Biochemist: An arginine, following a proline, an alanine and a serine, stands out in this site on the antirepressor protein Cro from Escherichia coli.

The target sequence is: MNDHVKKRVAGKFSQRELAMLMSTKQQSVSRWFNSKFPASRVLHLCQLMQWEVTPHELRPDIYPNPTDGLPCGNKCMSNESLAVNNDIHS

The starting minibinder, 94 residues long, is: SRALQEFIAYLNSLPDDSQDMFDPTIDFILDRANKNGGLLSDQAKSDIDEILGSFSEKRLRGFYAAVAKNYKLRPKRFSDALADVMRRIRRQLQ

The two are predicted to dock like this:
């Protein structure tokens, strides 16, 4: 897991919290942070992060396009936000 | 090979009923398929057969369910590779 993604995930959940949410041991979560994140869990972590981390950011080798793996085809967060007014807090 | 035998030994050290045992095996499969245009090479197939041959029947049945779940959740380009793995698991169970 690259440092940029790691910081965002660690900012929202402790490793103990993640282990509980993902039905695993904290030792496994520590391994995920220090090596490649498991492909089988990518979508679950993205959901827990409320899509602030994308499948592409977690595993760009498996999800090579920035919109790959997104739940509403490719633009769930963007489509619902309608970015035309993004300089105003939504 | 030496690396494969070390990987198999690692997998065998894990509990049969743990999803943590299946995650690295699925990653092995997807990494190999990704490096080969979404399909398993002959070497990857041979390595996968060796890994599966080391699994107990209980592990094979649990792993089949894990692969089938990933089949539904993975990018479609891996569908043939995962289907091939499920067929190899069934062959080991016969």
């Amino acid at each position: 897991m690259n440092d940029h993604v790691k910081k965002r995930v660690a900012g929202k959940f402790s490793q103990r919290e993640l282990a509980m949410l993902m039905s695993t041991k904290q030792q496994s979560v520590s391994r995920w942070f220090n090596s490649k994140f498991p492909a089988s869990r990518v979508l679950h972590l993205c959901q827990l992060m409320q899509w602030e981390v994308t499948p592409h950011e977690l595993r760009p080798d498996i999800y090579p396009n920035p919109t790959d793996g997104l739940p509403c085809g490719n633009k769930c967060m963007s489509n619902e936000s309608l970015a035309v007014n993004n300089d105003i807090h939504s | 090979s030496r690396a494969l035998q070390e990987f198999i030994a690692y997998l065998n050290s894990l509990p049969d009923d743990s999803q943590d045992m299946f995650d690295p095996t699925i990653d092995f499969i997807l990494d190999r398929a990704n490096k080969n245009g979404g399909l398993l090479s002959d070497q990857a197939k041979s390595d996968i057969d060796e890994i599966l041959g080391s699994f107990s029947e209980k592990r094979l049945r649990g792993f089949y369910a894990a692969v089938a779940k990933n089949y539904k959740l993975r990018p479609k380009r891996f569908s043939d590779a995962l289907a091939d793995v499920m067929r190899r698991i069934r062959r080991q169970l016969q």

How do they meet?

Structural biologist: That arginine is Cro's Arg41, and it faces acidic residues on the binder's second helix. A binder loop and the fifth helix cover Cro's Ile62 and Tyr63. Every structure and outcome here is computed, not measured.

Biochemist: The first trial is Lys76→Ser + Ser79→His, in the binder's fifth helix. What happens?

Structural biologist: Neither original residue keeps contact with Cro. The pair is predicted to diminish binding relative to the parent, meaning the best design so far. Neither replacement engages Cro, so contacts don't explain it.

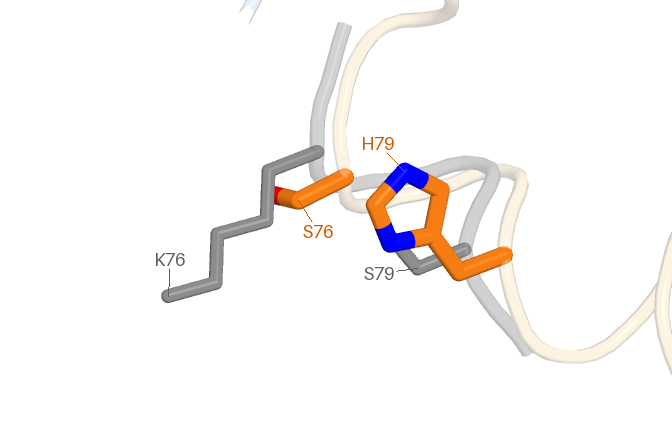
Lys76→Ser + Ser79→His, with old side chains gray and new ones orange; target residues, blue in close-ups, are too distant to appear. These views use one predicted model apiece and draw its polar contacts as dashes; only those that persist from model to model count as bonds in the text.

Biochemist: What about Gln19→Tyr + Arg74→Asp?

Structural biologist: Gln19, in the binder's second helix, grazes Cro's Arg41, while its loop residue Arg74 hydrogen-bonds to Cro's Tyr63 and Ala39 backbone. Together the changes are predicted to impair binding. The binder shifts, with Tyr19 against Cro's Ser40 and Asp74 disengaged, and its Asp20 loses Cro's Thr24, Ser28 and Arg41. Those losses may be the cost, though neither change is isolated.

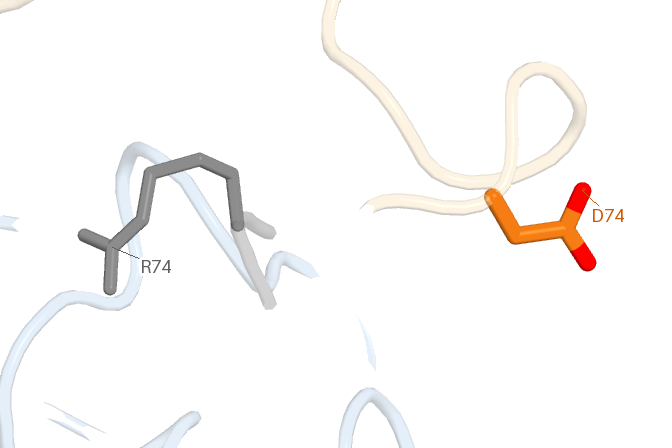
Arg74→Asp, with the old binder laid onto the new pose.

Biochemist: And Asn70→Gln, in the fourth helix?

Structural biologist: Asn70 rests against Cro's Ser40. Lengthening it is predicted to impair binding severely. No reliable arrangement of the complex emerges, so perhaps the longer amide fits poorly in this parent.

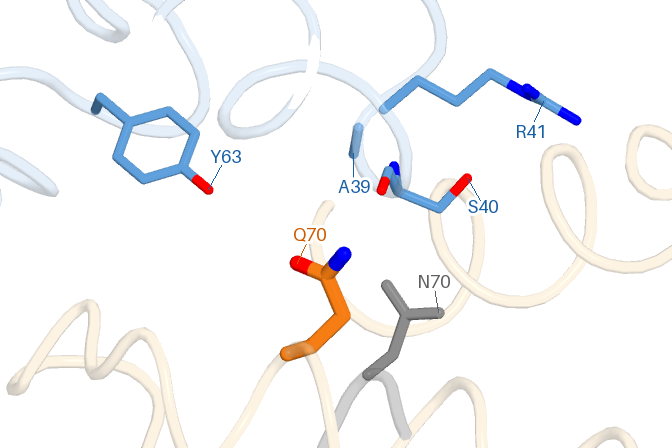
Asn70→Gln near Cro's Ala39, Ser40, Arg41 and Tyr63.

Biochemist: How does Asp27→Ser + Asn34→Gln fare?

Structural biologist: On the binder's second helix, Asp27 forms a salt bridge with Cro's Arg59 and a hydrogen bond to its Ala39 backbone, while Asn34 bonds to Cro's Asp61 backbone. Predicted binding is greatly diminished, and the binder's placement becomes uncertain. Losing the charge pair is a plausible cause, but either change could be responsible.

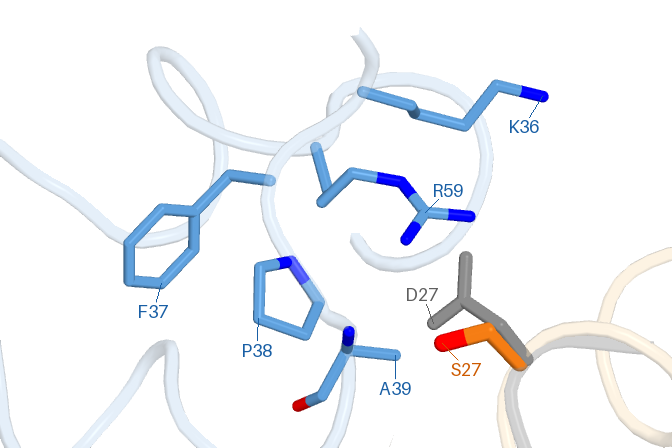
Asp27→Ser, laid onto the earlier pose, near Cro's Pro38, Ala39 and Arg59.

Biochemist: What does Ile26→Leu do?

Structural biologist: This second-helix isoleucine lies against Cro's Ser40. The swap is predicted to diminish binding. Leucine touches the same serine, so the contacts leave this unexplained.

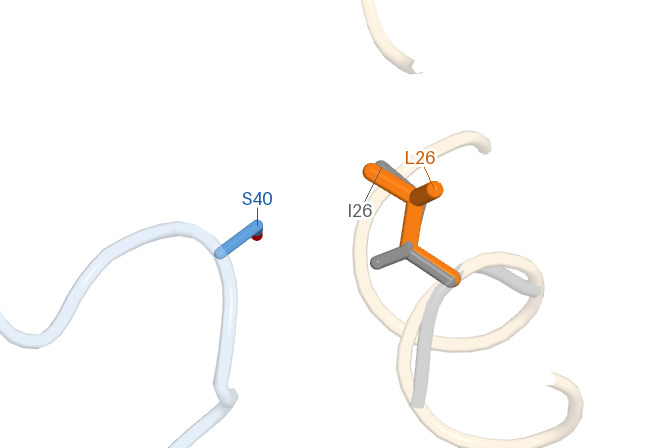
Ile26→Leu beside Cro's Ser40, with the old binder laid onto the new pose.

Biochemist: And Arg74→Leu?

Structural biologist: That removes the binder's arginine bonded to Cro's Ala39 backbone and Tyr63. It is predicted to boost binding greatly, and this design becomes the parent. Leu74 only brushes Cro's Ala39, Ile62 and Tyr63, but the binder's Leu30 and Leu73 now settle against Cro's Ile62 and Leu43, respectively. Its Asp20 loses the salt bridge to Cro's Arg41. A smaller, uncharged side chain probably lets the hydrophobic surfaces close together.

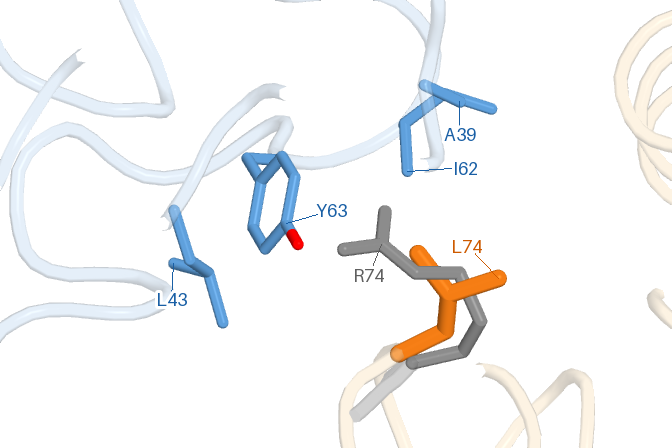
Arg74→Leu among Cro's Ala39, Leu43, Ile62 and Tyr63.

Biochemist: With Leu74 carried forward, what about Asp23→Thr?

Structural biologist: From the binder's second helix, Asp23 nestles against Cro's Pro38 and Arg41, pairing with that arginine's charge and hydrogen-bonding to Cro's Ser40. Threonine is predicted to impair binding sharply. It keeps only the proline contact, while the binder's Asp27 and Leu73 lose Cro's Ala39 and Leu43. A neutral, branched side chain may sit awkwardly here.

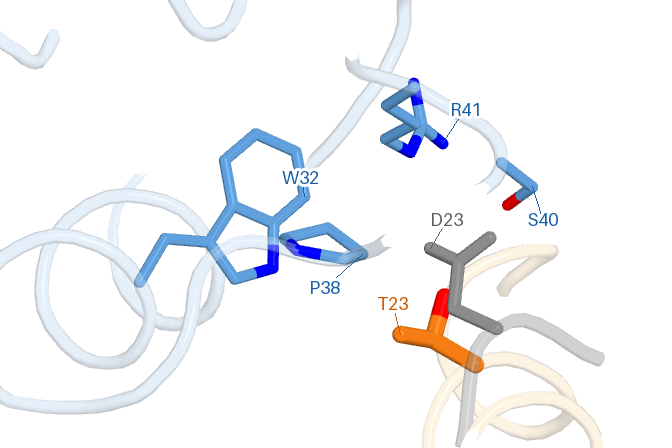
Asp23→Thr with Cro's Trp32, Pro38, Ser40 and Arg41.

Biochemist: What comes of Leu30→Lys?

Structural biologist: Leu30, on the same binder helix, covers Cro's Ile62. Lysine is predicted to diminish binding greatly, leaving no dependable model of the complex. Burying a charge against isoleucine is probably costly.

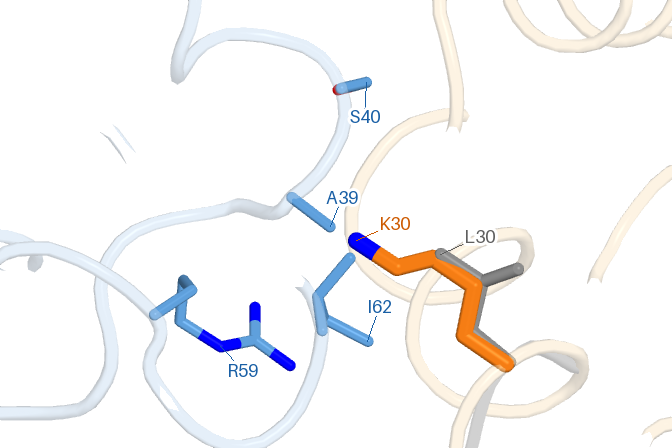
Leu30→Lys, laid onto the earlier pose, near Cro's Ala39, Arg59 and Ile62.

Biochemist: And Asp23→Glu?

Structural biologist: The aspartate engages Cro's Pro38, Ser40 and Arg41. Extending it is predicted to impair binding. Glutamate preserves the packing and salt bridge but loses the serine hydrogen bond, suggesting that reach matters even when charge is conserved.

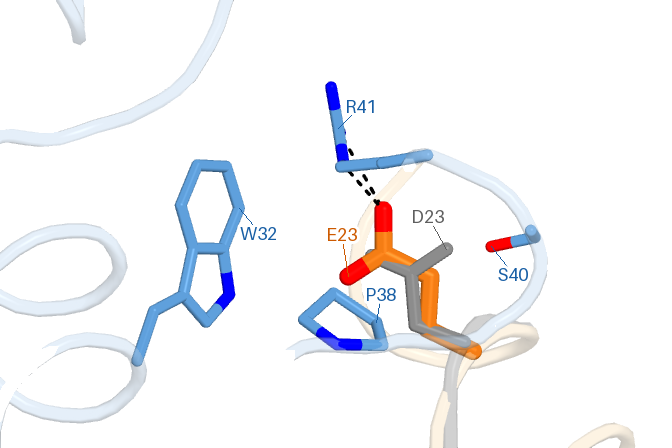
Asp23→Glu beside Cro's Pro38, Ser40 and Arg41.

Biochemist: How about Asp20→Lys, also in the second helix?

Structural biologist: In this parent, Asp20 hydrogen-bonds to Cro's Ser28. Reversing the charge is predicted to impair binding badly. Lysine loses that bond and merely skims Cro's Lys25. The nearby positive charges probably disfavor another.

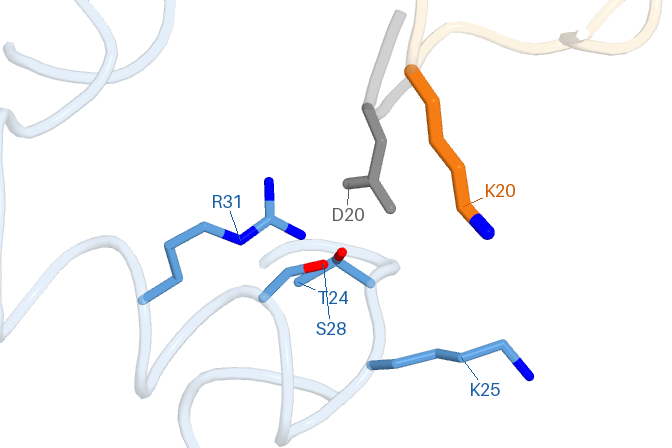
Asp20→Lys near Cro's Thr24, Lys25, Ser28 and Arg31.

Biochemist: What happens with Asp23→Ser?

Structural biologist: Again the aspartate's partners are Cro's Pro38, Ser40 and Arg41. Predicted binding is essentially unchanged, and the parent stays. Serine hardly reaches the proline, and some neighboring contacts lapse. However, the binder's Asp20 now meets Cro's Trp32 and bridges to its Arg41, and the binder's Lys69 reaches Cro's Ser40. That rearrangement may compensate.

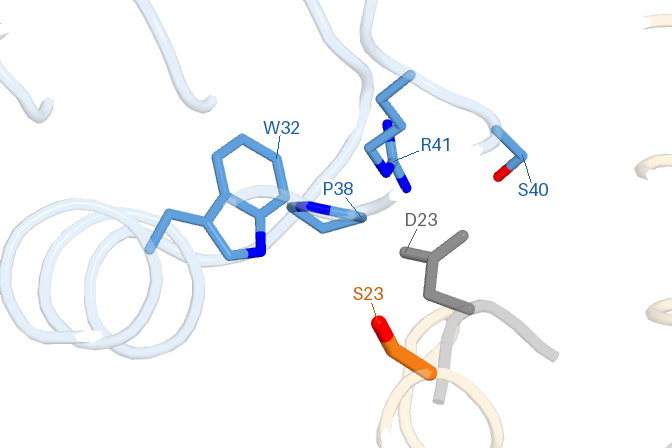
Asp23→Ser with Cro's Trp32, Pro38, Ser40 and Arg41.

Biochemist: And Asp23→Tyr + Lys72→Asp?

Structural biologist: The binder's Asp23 pairs with Cro's Arg41, whereas its fourth-helix Lys72 has no lasting partner on Cro. The combination is predicted to diminish binding steeply. The binder sits differently, with neither replacement holding Cro. Tyrosine may be too bulky, though the other change could contribute.

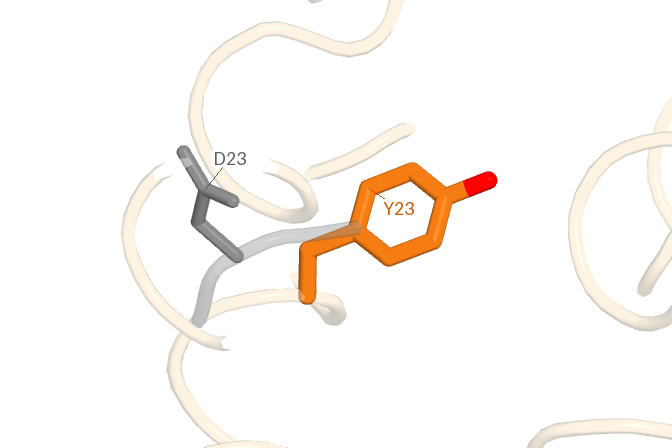
Asp23→Tyr, with the old binder laid onto the new pose.

Biochemist: What about Tyr10→Trp + Phe78→Met?

Structural biologist: Tyr10, in the binder's first helix, grazes Cro's Arg31, and Phe78, in its fifth, presses on Cro's Ile62. These changes are predicted to impair binding. Both replacements pack against those same partners, but the binder's Asn70 leaves Cro's Ser40. That loss may matter, though it can't be assigned to either change.

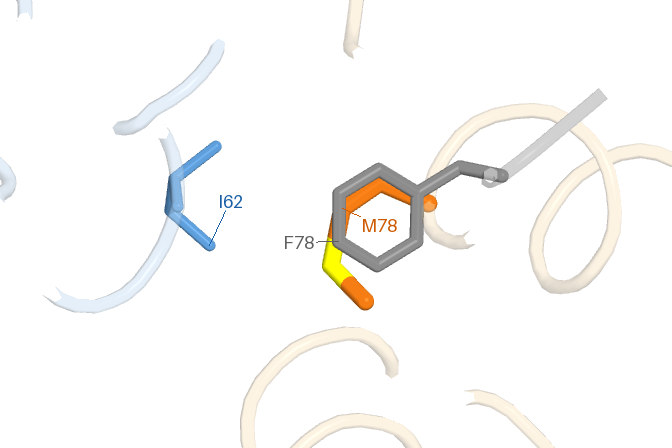
Phe78→Met beside Cro's Ile62.

Biochemist: And Tyr10→His + Leu30→Phe?

Structural biologist: The tyrosine lightly contacts Cro's Arg31, and the leucine covers Cro's Ile62. Modelled binding is heavily impaired. Histidine makes no lasting contact, phenylalanine lies against Cro's Ala39 instead, and the binder's Phe22 and Leu74 replace its Asn70 at Cro's Ser40. The larger ring may disturb the fit, but its effect isn't isolated.

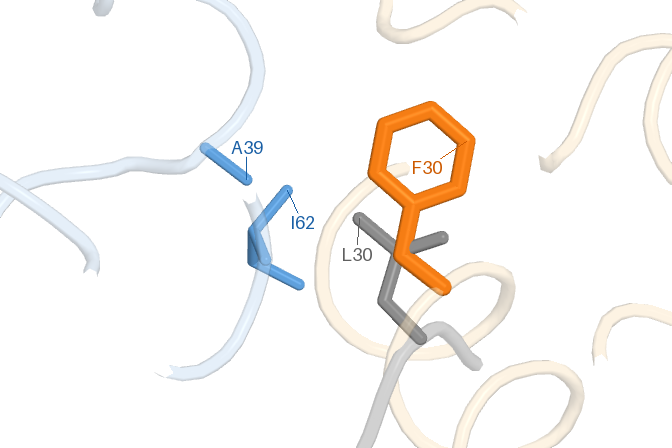
Leu30→Phe with Cro's Ala39 and Ile62.

Biochemist: What does Asp23→Arg do?

Structural biologist: It replaces the acid paired with Cro's Arg41, and is predicted to diminish binding drastically. No trustworthy placement emerges. Bulk and repulsion between the arginines are likely reasons.

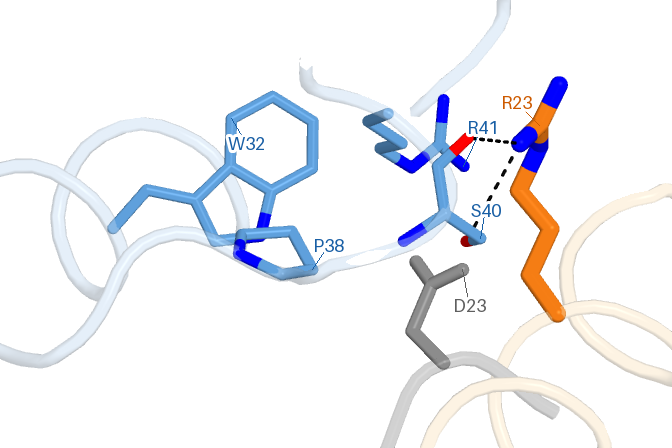
Asp23→Arg near Cro's Pro38, Ser40 and Arg41.

Biochemist: And Asp23→Leu?

Structural biologist: The aspartate makes polar bonds to Cro's Ser40 and Arg41. Leucine is predicted to impair binding greatly. The binder adopts another pose, with the leucine disengaged. Although shaped like aspartate, it presumably cannot satisfy this polar spot.

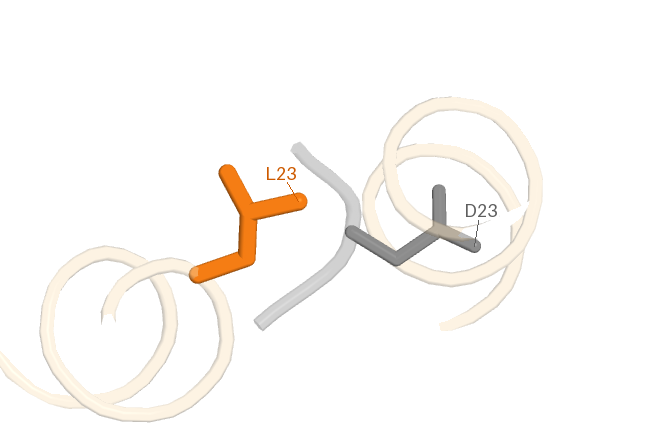
Asp23→Leu, with the old binder laid onto the new pose.

Biochemist: How does Leu74→His + Arg77→Phe fare?

Structural biologist: The binder's Leu74 brushes Cro's Ala39, Ile62 and Tyr63, and its fifth-helix Arg77 hydrogen-bonds to Cro's backbone at Asp61 and Ile62. Predicted binding is much diminished. Histidine contacts Cro's Ala39 and bonds to its Tyr63, while phenylalanine finds no steady partner. Lost backbone bonds, renewed polarity at position 74, or both could explain it.

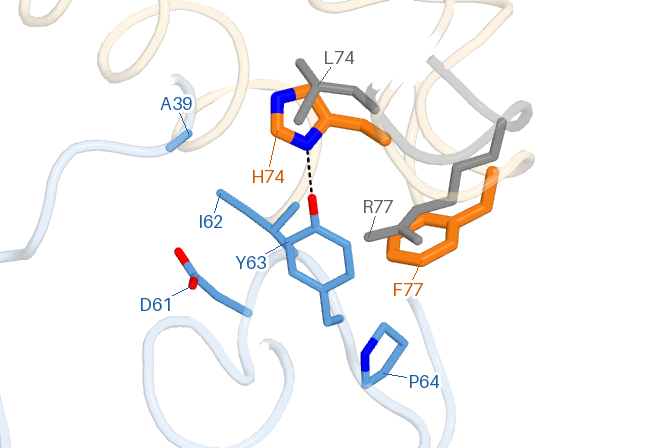
Leu74→His + Arg77→Phe near Cro's Ala39, Asp61, Ile62 and Tyr63.

Biochemist: What about Pro24→Leu + Asn70→Gln?

Structural biologist: Pro24, in the binder's second helix, has no stable contact with Cro, and Asn70 rests on Cro's Ser40. The pair is predicted to improve binding, and both changes join the parent. Leu24 stays clear of Cro, while Gln70 keeps the serine contact and adds a hydrogen bond to its backbone. Since glutamine alone fares badly in the starting design, any benefit may depend on Leu74 or on replacing the rigid proline.

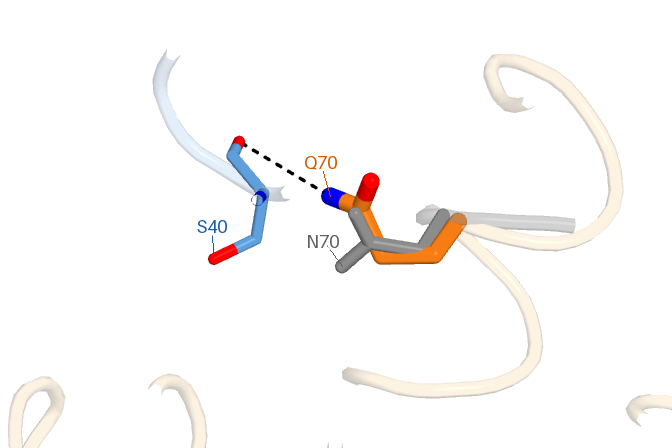
Asn70→Gln beside Cro's Ser40.

Biochemist: And Gln19→Asn + Asp23→Thr?

Structural biologist: The binder's Gln19 skims Cro's Arg41, and its Asp23 engages Cro's Pro38, Ser40 and Arg41. This trial is predicted to impair binding severely. Asparagine just reaches Cro's Ser23 and Arg41. Threonine retains the packing and hydrogen-bonds to the arginine, but lacks the salt bridge and the bond to Cro's Ser40. Salt bridges rearrange elsewhere, and the binder's Leu30 and Arg77 lose their packing against Cro's Ile62 and Pro64, respectively. Threonine is the likelier cause, given its result alone.

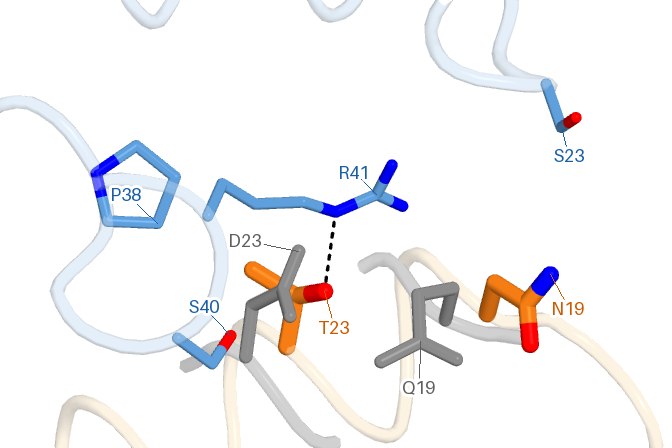
Gln19→Asn + Asp23→Thr near Cro's Ser23, Pro38, Ser40 and Arg41.

Biochemist: Which design is best overall?

Structural biologist: The one carrying Pro24→Leu + Asn70→Gln + Arg74→Leu, which together are predicted to improve binding greatly over the start, with a confidently modelled interface.

Its sequence is: SRALQEFIAYLNSLPDDSQDMFDLTIDFILDRANKNGGLLSDQAKSDIDEILGSFSEKRLRGFYAAVAKQYKLLPKRFSDALADVMRRIRRQLQ

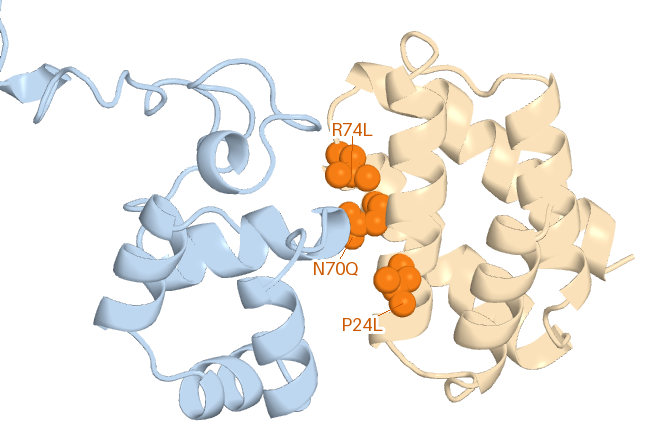
The final complex, with Cro pale blue, the binder pale orange and side chains that differ from the start as orange spheres.

Biochemist: So what does this target want from a binder?

Structural biologist: The predictions favor an acidic second helix, with Asp20 facing Cro's Ser28 and Arg31, Asp23 facing Cro's Ser40 and Arg41, and Asp27 facing Cro's Ala39 backbone and Arg59. At binder position 23, only serine matches aspartate among the replacements tried. Glutamate falls short, and threonine, leucine and arginine fall far short.

They also favor hydrophobic cover around Cro's Ile62 and Tyr63 from the binder's Leu30, Pro75 and Phe78, with leucine at 74 giving the clearest single gain. Isoleucine is preferred to leucine at 26. The binder's Asn34, Gln70 and Arg77 supply hydrogen bonds to Cro's backbone, though their separate benefits are unproven and Gln70 appears to depend on its surroundings. The predictions argue against positive charge at binder positions 20, 23 and 30, extra bulk at 23, and either charge at 74.